# Reading the interface of a minibinder against a bacterial hydrolase-like protein

The target, a bacterial KANL3/Tex30 alpha/beta hydrolase-like domain-containing protein: MPAFAITLAMEAETLTVEVNESERVTALLYSAAKKDRAGFTVVLGHGAGANQLSGFMRMVAGGLAARGIDALTFNFLYTERGRHIPDPKTRLESCYRAVINAALNHRKLKKNRLAIGGKSMGGRIASQVAATEGDRVAGLVFLGYPLHAPGRPDKLRAEHLKDIRAPMLFAQGARDTFGTADEIRAVIKKLRLPATLYVIDGGDHSFKVPKSAGLPQQEVYEKVMDKVAEWTRTV

The starting minibinder, 85 residues long: VNFDEDDPNETPRGRFLRRLANRIRDAILSTAAMIFDKFLDVGEAERKGEPPEIIDRYKRELAFLFRVLARLERARAAVVRARNS

Here is the predicted structure of the unmutated complex.
């Protein structure tokens, strides 16, 4: 099979999502192969400073599609305008809600169960939306949840998580400076969250591991995508 | 789908500059995440009616992070330009 054909099989369908009467964002639907479809959609928001076309976002979305899970990425409003400074919280949430509505109504996706989440900031915003409007989601996926700023472990961004009834998957680097896996484990226990923790041993905020660990980085990423797919079957 | 994979046809200079650009990109991502977290500080402090000196300190920290981000963006652009020359 030619390499170009393999690349095209991983290409996403472009959707335009209306956030409000004057603003819209681009979303990308990575469709699972028909015979492998699990009947599950995962919506993924990107991290601060990135966009939906970052290598991390494309790799995870494409990898989930390869595992039978329809994946939907999107740009937040500020990102669609080419900016790196994030919008205020309320604009990020409004954008995410619009994308959730698009996923729930899209012809290919509307019969799927739906999880929402993302990398870092994208997962945080998904959790804020789910804390107030979580009835429509089957679960949340956090890829490096930003529990606190580096150097600020006393200021946790977790209080709203207790208001989420849907099950949560935390994929967390053991050495993540925005919240170690041990810190996430403690929050899950303290708040009695309906959560599964998957630890990336030696991993940082983007799941990168030291070369001294001897583990191929691609294998680290593949295991994260395997875990997400496995988790969707349990929810 | 390894997005930081080496290009076997690169010169040693090209590889160095690409790796440098990638390290600066990682700093950009981290700085943007810290900006997002600082916006949460400012919003919470304003909602709770914290003293003006606390809110002003957060805003100065935010302004500093904006300057750091701008410098990193310019630095990365210069490295990318040098690699492409």
């Amino acid at each position: 099979m030619p390499a170009f054909a393999i690349t095209l099989a991983m290409e996403a369908e472009t959707l335009t999502v209306e956030v409000n009467e004057s603003e819209r964002v681009t979303a990308l639907l990575y469709s699972a192969a028909k015979k492998d479809r699990a009947g599950f959609t995962v919506v993924l928001g990107h991290g601060a400073g990135a966009n939906q076309l970052s290598g991390f976002m494309r790799m995870v979305a494409g990898g989930l599609a390869a595992r039978g899970i329809d994946a939907l990425t999107f740009n937040f409003l500020y990102t669609e305008r080419g900016r790196h400074i994030p919008d205020p919280k309320t604009r990020l949430e409004s954008c995410y809600r619009a994308v959730i509505n698009a996923a729930l109504n899209h012809r290919k996706l509307k019969k799927n169960r739906l999880a929402i989440g993302g990398k870092s900031m994208g997962g945080r915003i998904a959790s804020q939306v789910a804390a107030t409007e979580g009835d429509r989601v089957a679960g949340l996926v956090f890829l490096g949840y930003p529990l606190h700023a580096p150097g600020r472990p006393d200021k946790l961004r977790a209080e709203h998580l207790k208001d989420i009834r849907a099950p949560m998957l935390f994929a967390q680097g053991a050495r993540d400076t925005f919240g170690t896996a041990d810190e996430i484990r403690a929050v899950i226990k303290k708040l009695r969250l309906p959560a599964t923790l998957y630890v990336i041993d030696g991993g940082d905020h983007s799941f990168k591991v030291p070369k001294s660990a001897g583990l191929p980085q691609q294998e680290v990423y593949e295991k994260v995508m395997d875990k997400v797919a496995e988790w969707t079957r349990t929810v | 789908v390894n997005f930081d994979e080496d290009d076997p046809n690169e010169t040693p200079r090209g590889r160095f500059l690409r790796r440098l650009a990638n390290r600066i990109r990682d700093a950009i991502l981290s700085t943007a995440a810290m900006i997002f977290d600082k916006f949460l500080d400012v919003g919470e402090a304003e909602r709770k009616g914290e003293p003006p000196e606390i809110i002003d300190r957060y805003k100065r920290e935010l302004a500093f992070l904006f300057r750091v981000l701008a410098r990193l963006e310019r630095a990365r652009a210069a490295v990318v330009r040098a690699r492409n020359s």

The site mixes helices and loops. The binder's first helix runs past target A48 to A50, F178, a pocket around M121, and a basic loop carrying R152, K155 and R157. Its second helix meets target H84 and I85, and its N-terminal loop reaches target F56 and Y221.

All structures and outcomes here are computational predictions, and none has been measured. Each variant is compared with the reference, the best design so far, and its mutations carry forward only if it is superior.

## D26N and F39S

Q: What happens when D26N and F39S enter the first helix?

A: The variant is about level with the reference by the score. Binder D26 gives up its salt bridge to target K208, and position 39 loses a glancing touch on target I85 and P86. Neither contact appears essential.

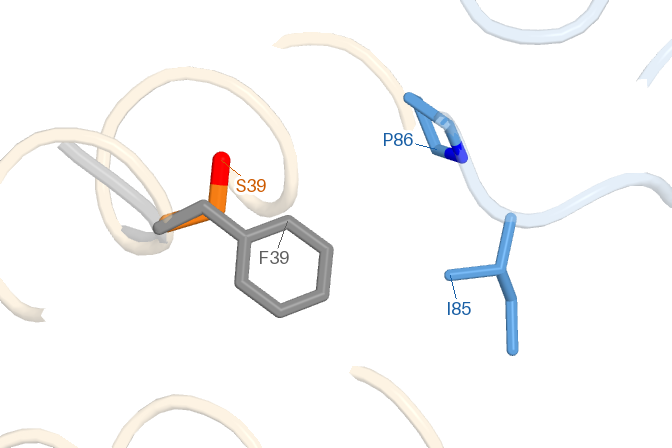
F39S beside target I85 and P86, with the old side chain gray, the new one orange and target residues blue. Each close-up shows one of several predicted models, with close polar atoms joined by dashes; the description keeps to bonds found in a majority of the models.

## A33E and D41E

Q: How does the first helix take two glutamates, A33E and D41E?

A: The pair is far inferior by the score, and no reliable binding pose emerges. In the reference, binder A33 rests on target F178 and binder D41 pairs with target R157. Burying a charge in the alanine's space is a plausible cause, though neither mutation is tested alone.

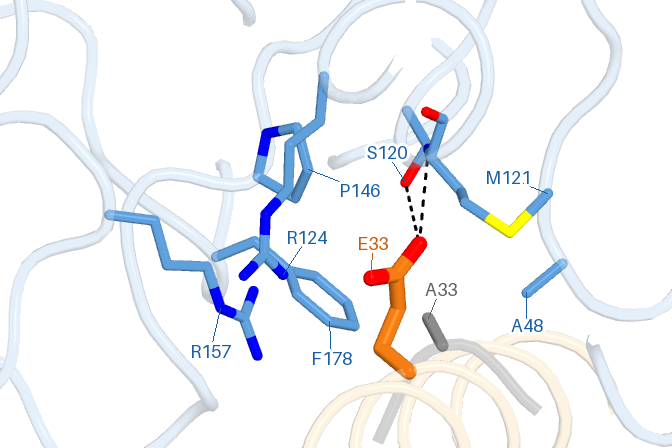
A33E among target M121, R124 and F178.

## L29V and F36L

Q: What comes of two smaller hydrophobic residues, L29V and F36L?

A: By the score, this variant is inferior. Binder F36 sits against target L92, M121, R124 and I125, whereas leucine keeps only M121 and adds P86. Binder position 29 moves from target G49 and A50 to F178, and the pose shifts, perhaps because the pocket is underfilled.

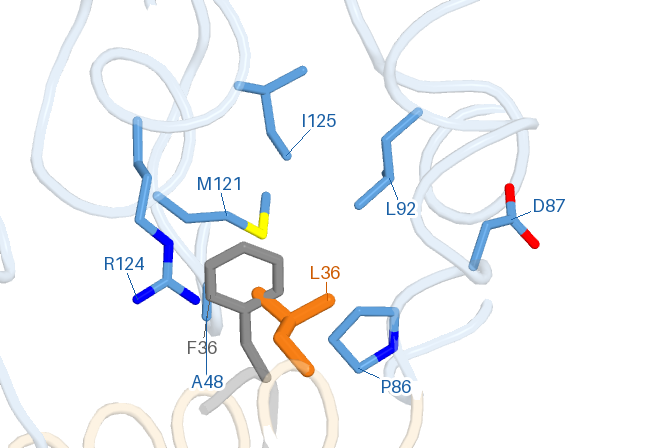
F36L with target P86, L92, M121, R124 and I125.

## R25E and E44W

Q: How do a charge reversal, R25E, and a large ring, E44W, fare together?

A: They are far inferior by the score. Binder R25 lies near the like-charged target K208, so reversing it looks sensible, but tryptophan cannot make the salt bridges from binder E44 to target K155 and R157. The variant cannot be placed with confidence, leaving the cause open.

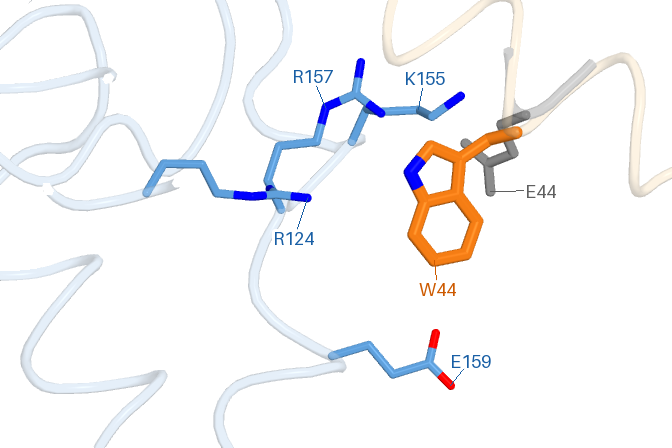
E44W laid onto the reference pose, near target K155, R157 and E159.

## V1I

Q: Does V1I, at the binder's tip, make a difference?

A: The score is essentially unchanged. Valine only grazes target M59 and Q218, while isoleucine settles against M59 and makes a backbone hydrogen bond to Q218. The salt bridge from binder D4 to target K208 disappears, possibly offsetting the gain.

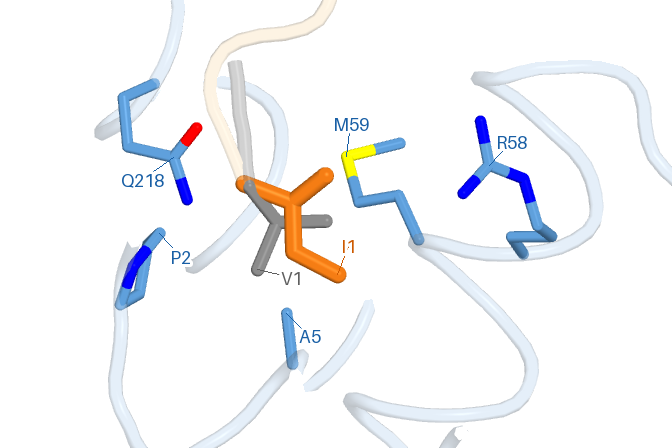
V1I near target M59 and Q218.

## F3S and E73R

Q: What follows from F3S in the N-terminal loop and E73R in the second helix?

A: The result is inferior by the score. Serine loses the ring's packing against target G55, F56 and Y221, while arginine, like glutamate, hydrogen-bonds to and lies against target H84. The visible loss is at binder position 3, but the pair does not separate the effects.

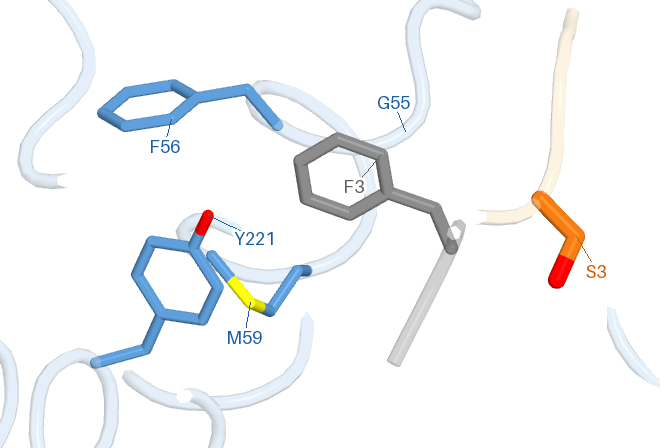
F3S facing target G55, F56, M59 and Y221.

## F3D and L40M

Q: And if F3D is paired with L40M?

A: This variant is also inferior by the score. Aspartate makes no lasting contact with the aromatic patch, and binder position 40 switches from target R157 to K89. Binder L29 also loses target A50, and binder E44 loses target K155, so the cost may be spread out.

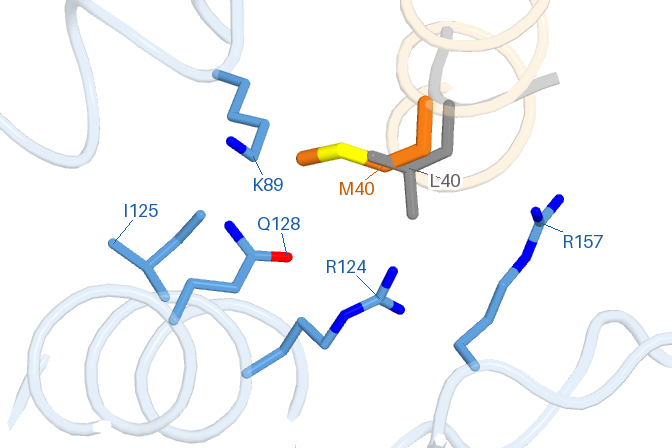
L40M among target K89, R124 and R157.

## A33V and E73R

Q: Where does A33V with E73R land?

A: It lands far inferior by the score. Binder V33 still touches target F178, and binder R73 holds target H84. Nearby, binder D37 trades packing on target A149 for a salt bridge to target R124. These contacts do not explain so large a drop, though a branched valine may crowd a spot sized for alanine.

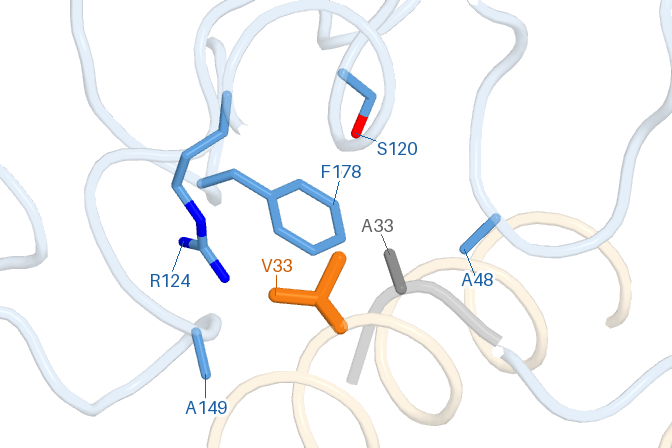
A33V beside target A48, S120 and F178.

## I35Y

Q: What does an aromatic ring do in I35Y?

A: It makes the design inferior by the score. Tyrosine lies against target I85 and P86, which isoleucine only brushes, and binder F36, F39 and L40 gain contacts too. The contacts leave the decline unexplained, a reminder that more touching need not mean a better fit.

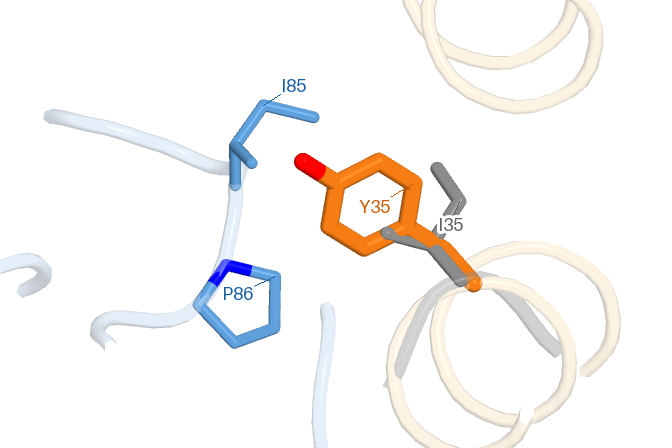
I35Y next to target I85 and P86.

## D37Q

Q: How does D37Q, an acid exchanged for an amide, compare?

A: It is far inferior by the score. Binder D37 makes a salt bridge and a backbone hydrogen bond with target R157. Glutamine loses both, instead bonding to the backbone of target P146 and resting on H148 and A149. A neutral polar group seems a poor trade here.

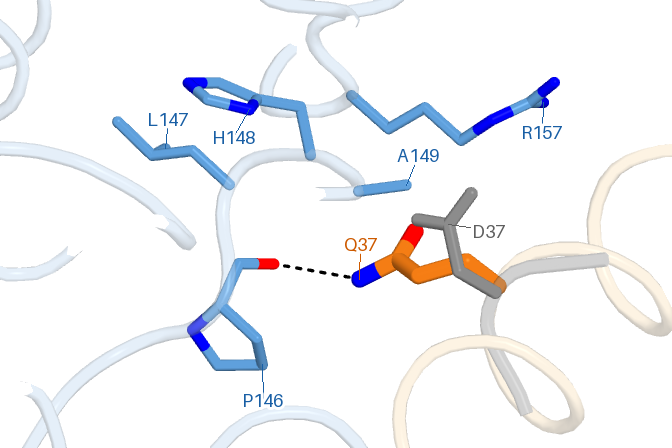
D37Q with target P146, H148, A149 and R157.

## F39I and E73L

Q: What is the effect of two aliphatic replacements, F39I and E73L?

A: The score puts them far inferior to the reference. Binder L73 still leans on target H84 but cannot hydrogen-bond to it, and binder I39 only skims target P86. The missing bond may contribute, although the contact changes are modest for such a fall.

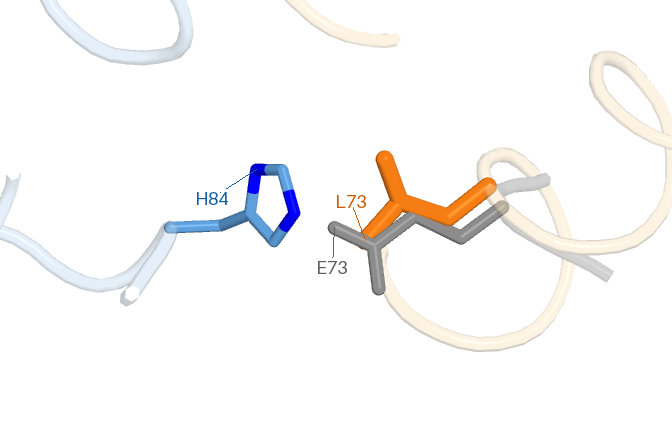
E73L beside target H84.

## L69A and E73V

Q: How does the second helix respond to L69A and E73V?

A: The variant comes out inferior by the score. Binder position 69 is marginal before and after, while V73 loses hold of target H84. New packing of binder F39 on target D87 and P88 apparently does not compensate.

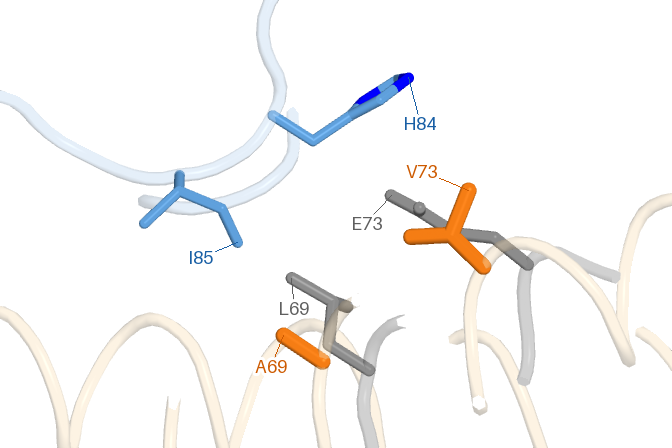
L69A and E73V near target H84 and I85.

## F36V and F66Y

Q: What if two phenylalanines change, through F36V and F66Y?

A: The design is far inferior by the score, with no dependable pose. In the reference, binder F36 fills the pocket around target M121 and binder F66 touches target I85. Taken with the F36L variant, this suggests the pocket needs bulk, though the added tyrosine hydroxyl could also matter.

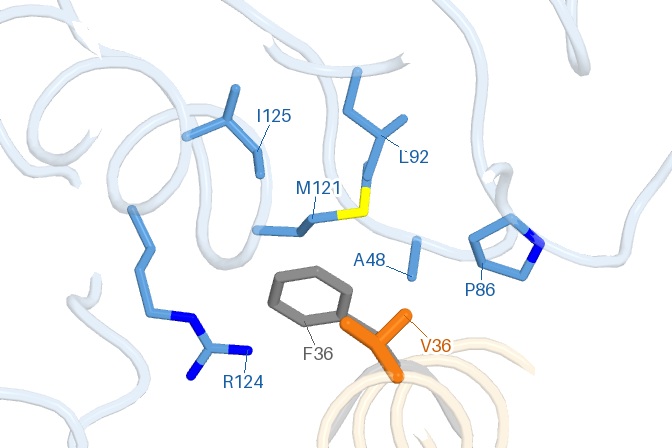
F36V among target L92, M121, R124 and I125.

## D37L

Q: How does position 37 behave with a hydrocarbon side chain, D37L?

A: D37L is superior by the score and becomes the reference. Leucine gives up the bonds to target R157 and nestles against target P146, H148, A149 and F178, while binder S30 also gains F178. Glutamine loses the same bonds and fares badly, so the salt bridge appears replaceable when nonpolar packing pays for it.

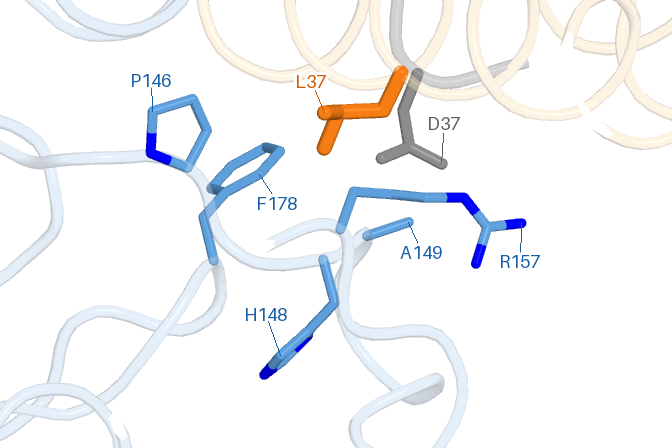
D37L with target P146, H148, A149, R157 and F178.

## F3T

Q: With L37 in place, what does F3T do alone?

A: It roughly ties the reference by the score. Threonine abandons target G55, F56, M59 and Y221, and binder D4 loses target K208. The ring seems dispensable in this background, which cautions against blaming it alone for the F3S and F3D results.

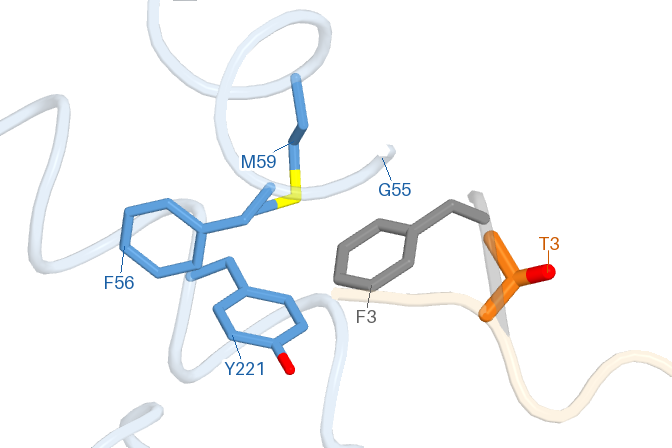
F3T facing target G55, F56, M59 and Y221.

## G43E and E73R

Q: What happens when G43E accompanies E73R?

A: The pair is superior by the score, and both mutations join the reference. Where glycine has no stable contact, binder E43 lies along target K89 and hydrogen-bonds to its backbone. Binder R73 keeps the hydrogen bond to target H84 and adds packing, and binder I35 gains target I85. Since E73R also appears in inferior variants, G43E is a tempting explanation, but neither is isolated.

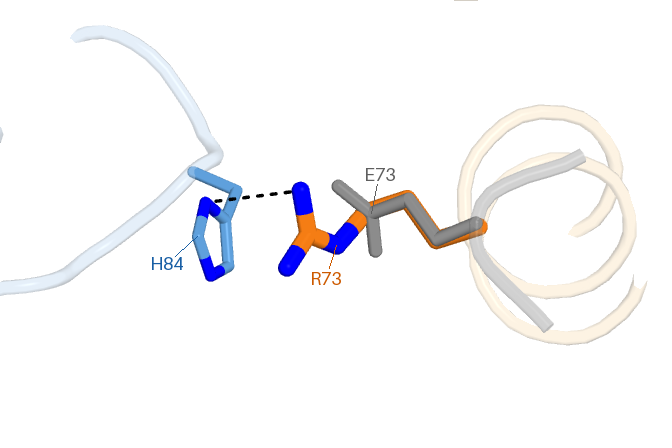
E73R beside target H84.

## N2Y

Q: Does N2Y in the N-terminal loop change the picture?

A: By the score it is comparable, and the reference stays. Tyrosine replaces a backbone hydrogen bond to target Q218 with packing on target M59, Q218 and Y221 and a hydrogen bond to Y221. Binder F3 meanwhile loses target G55, F56 and M59, so the loop may simply exchange one grip for another.

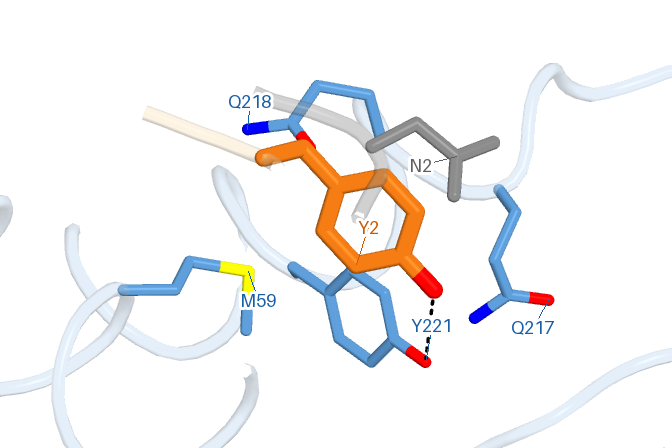
N2Y near target M59, Q218 and Y221.

## The design with D37L, G43E and E73R

The best design overall: VNFDEDDPNETPRGRFLRRLANRIRDAILSTAAMIFLKFLDVEEAERKGEPPEIIDRYKRELAFLFRVLARLRRARAAVVRARNS

It is far superior to the start by the score, and its interface is predicted with confidence.

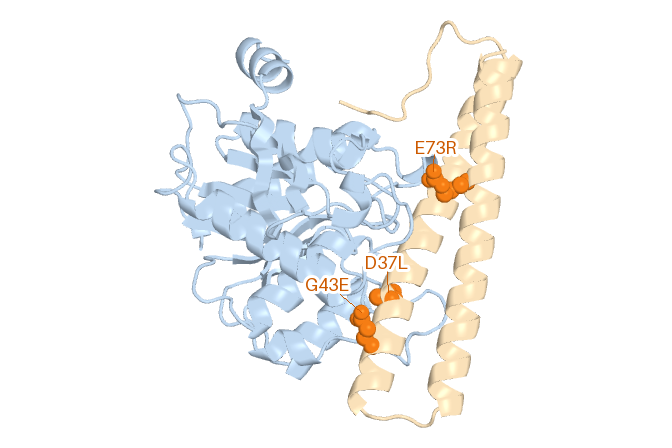
The final complex, with the target pale blue, the binder pale orange, and D37L, G43E and E73R as orange spheres.

## What this target wants

The predictions favor a hydrophobic core on the binder's first helix. The clearest evidence is for leucine at 37, against target P146, H148, A149 and F178. Paired mutations also point to a small alanine at 33, beside target F178, and a full phenylalanine at 36, in the pocket of target L92, M121, R124 and I125.

Around that core, they favor polar side chains with partners. In the best design, binder D41 meets target R157, binder E43 meets target K89, and binder R73 meets target H84. The N-terminal loop appears more forgiving, and extra contacts there bring no predicted gain.

The predictions argue against glutamine at binder position 37 and tyrosine at 35. With less certainty, they also discourage enlarging 33, shrinking 36, making 73 aliphatic, or combining R25E with E44W.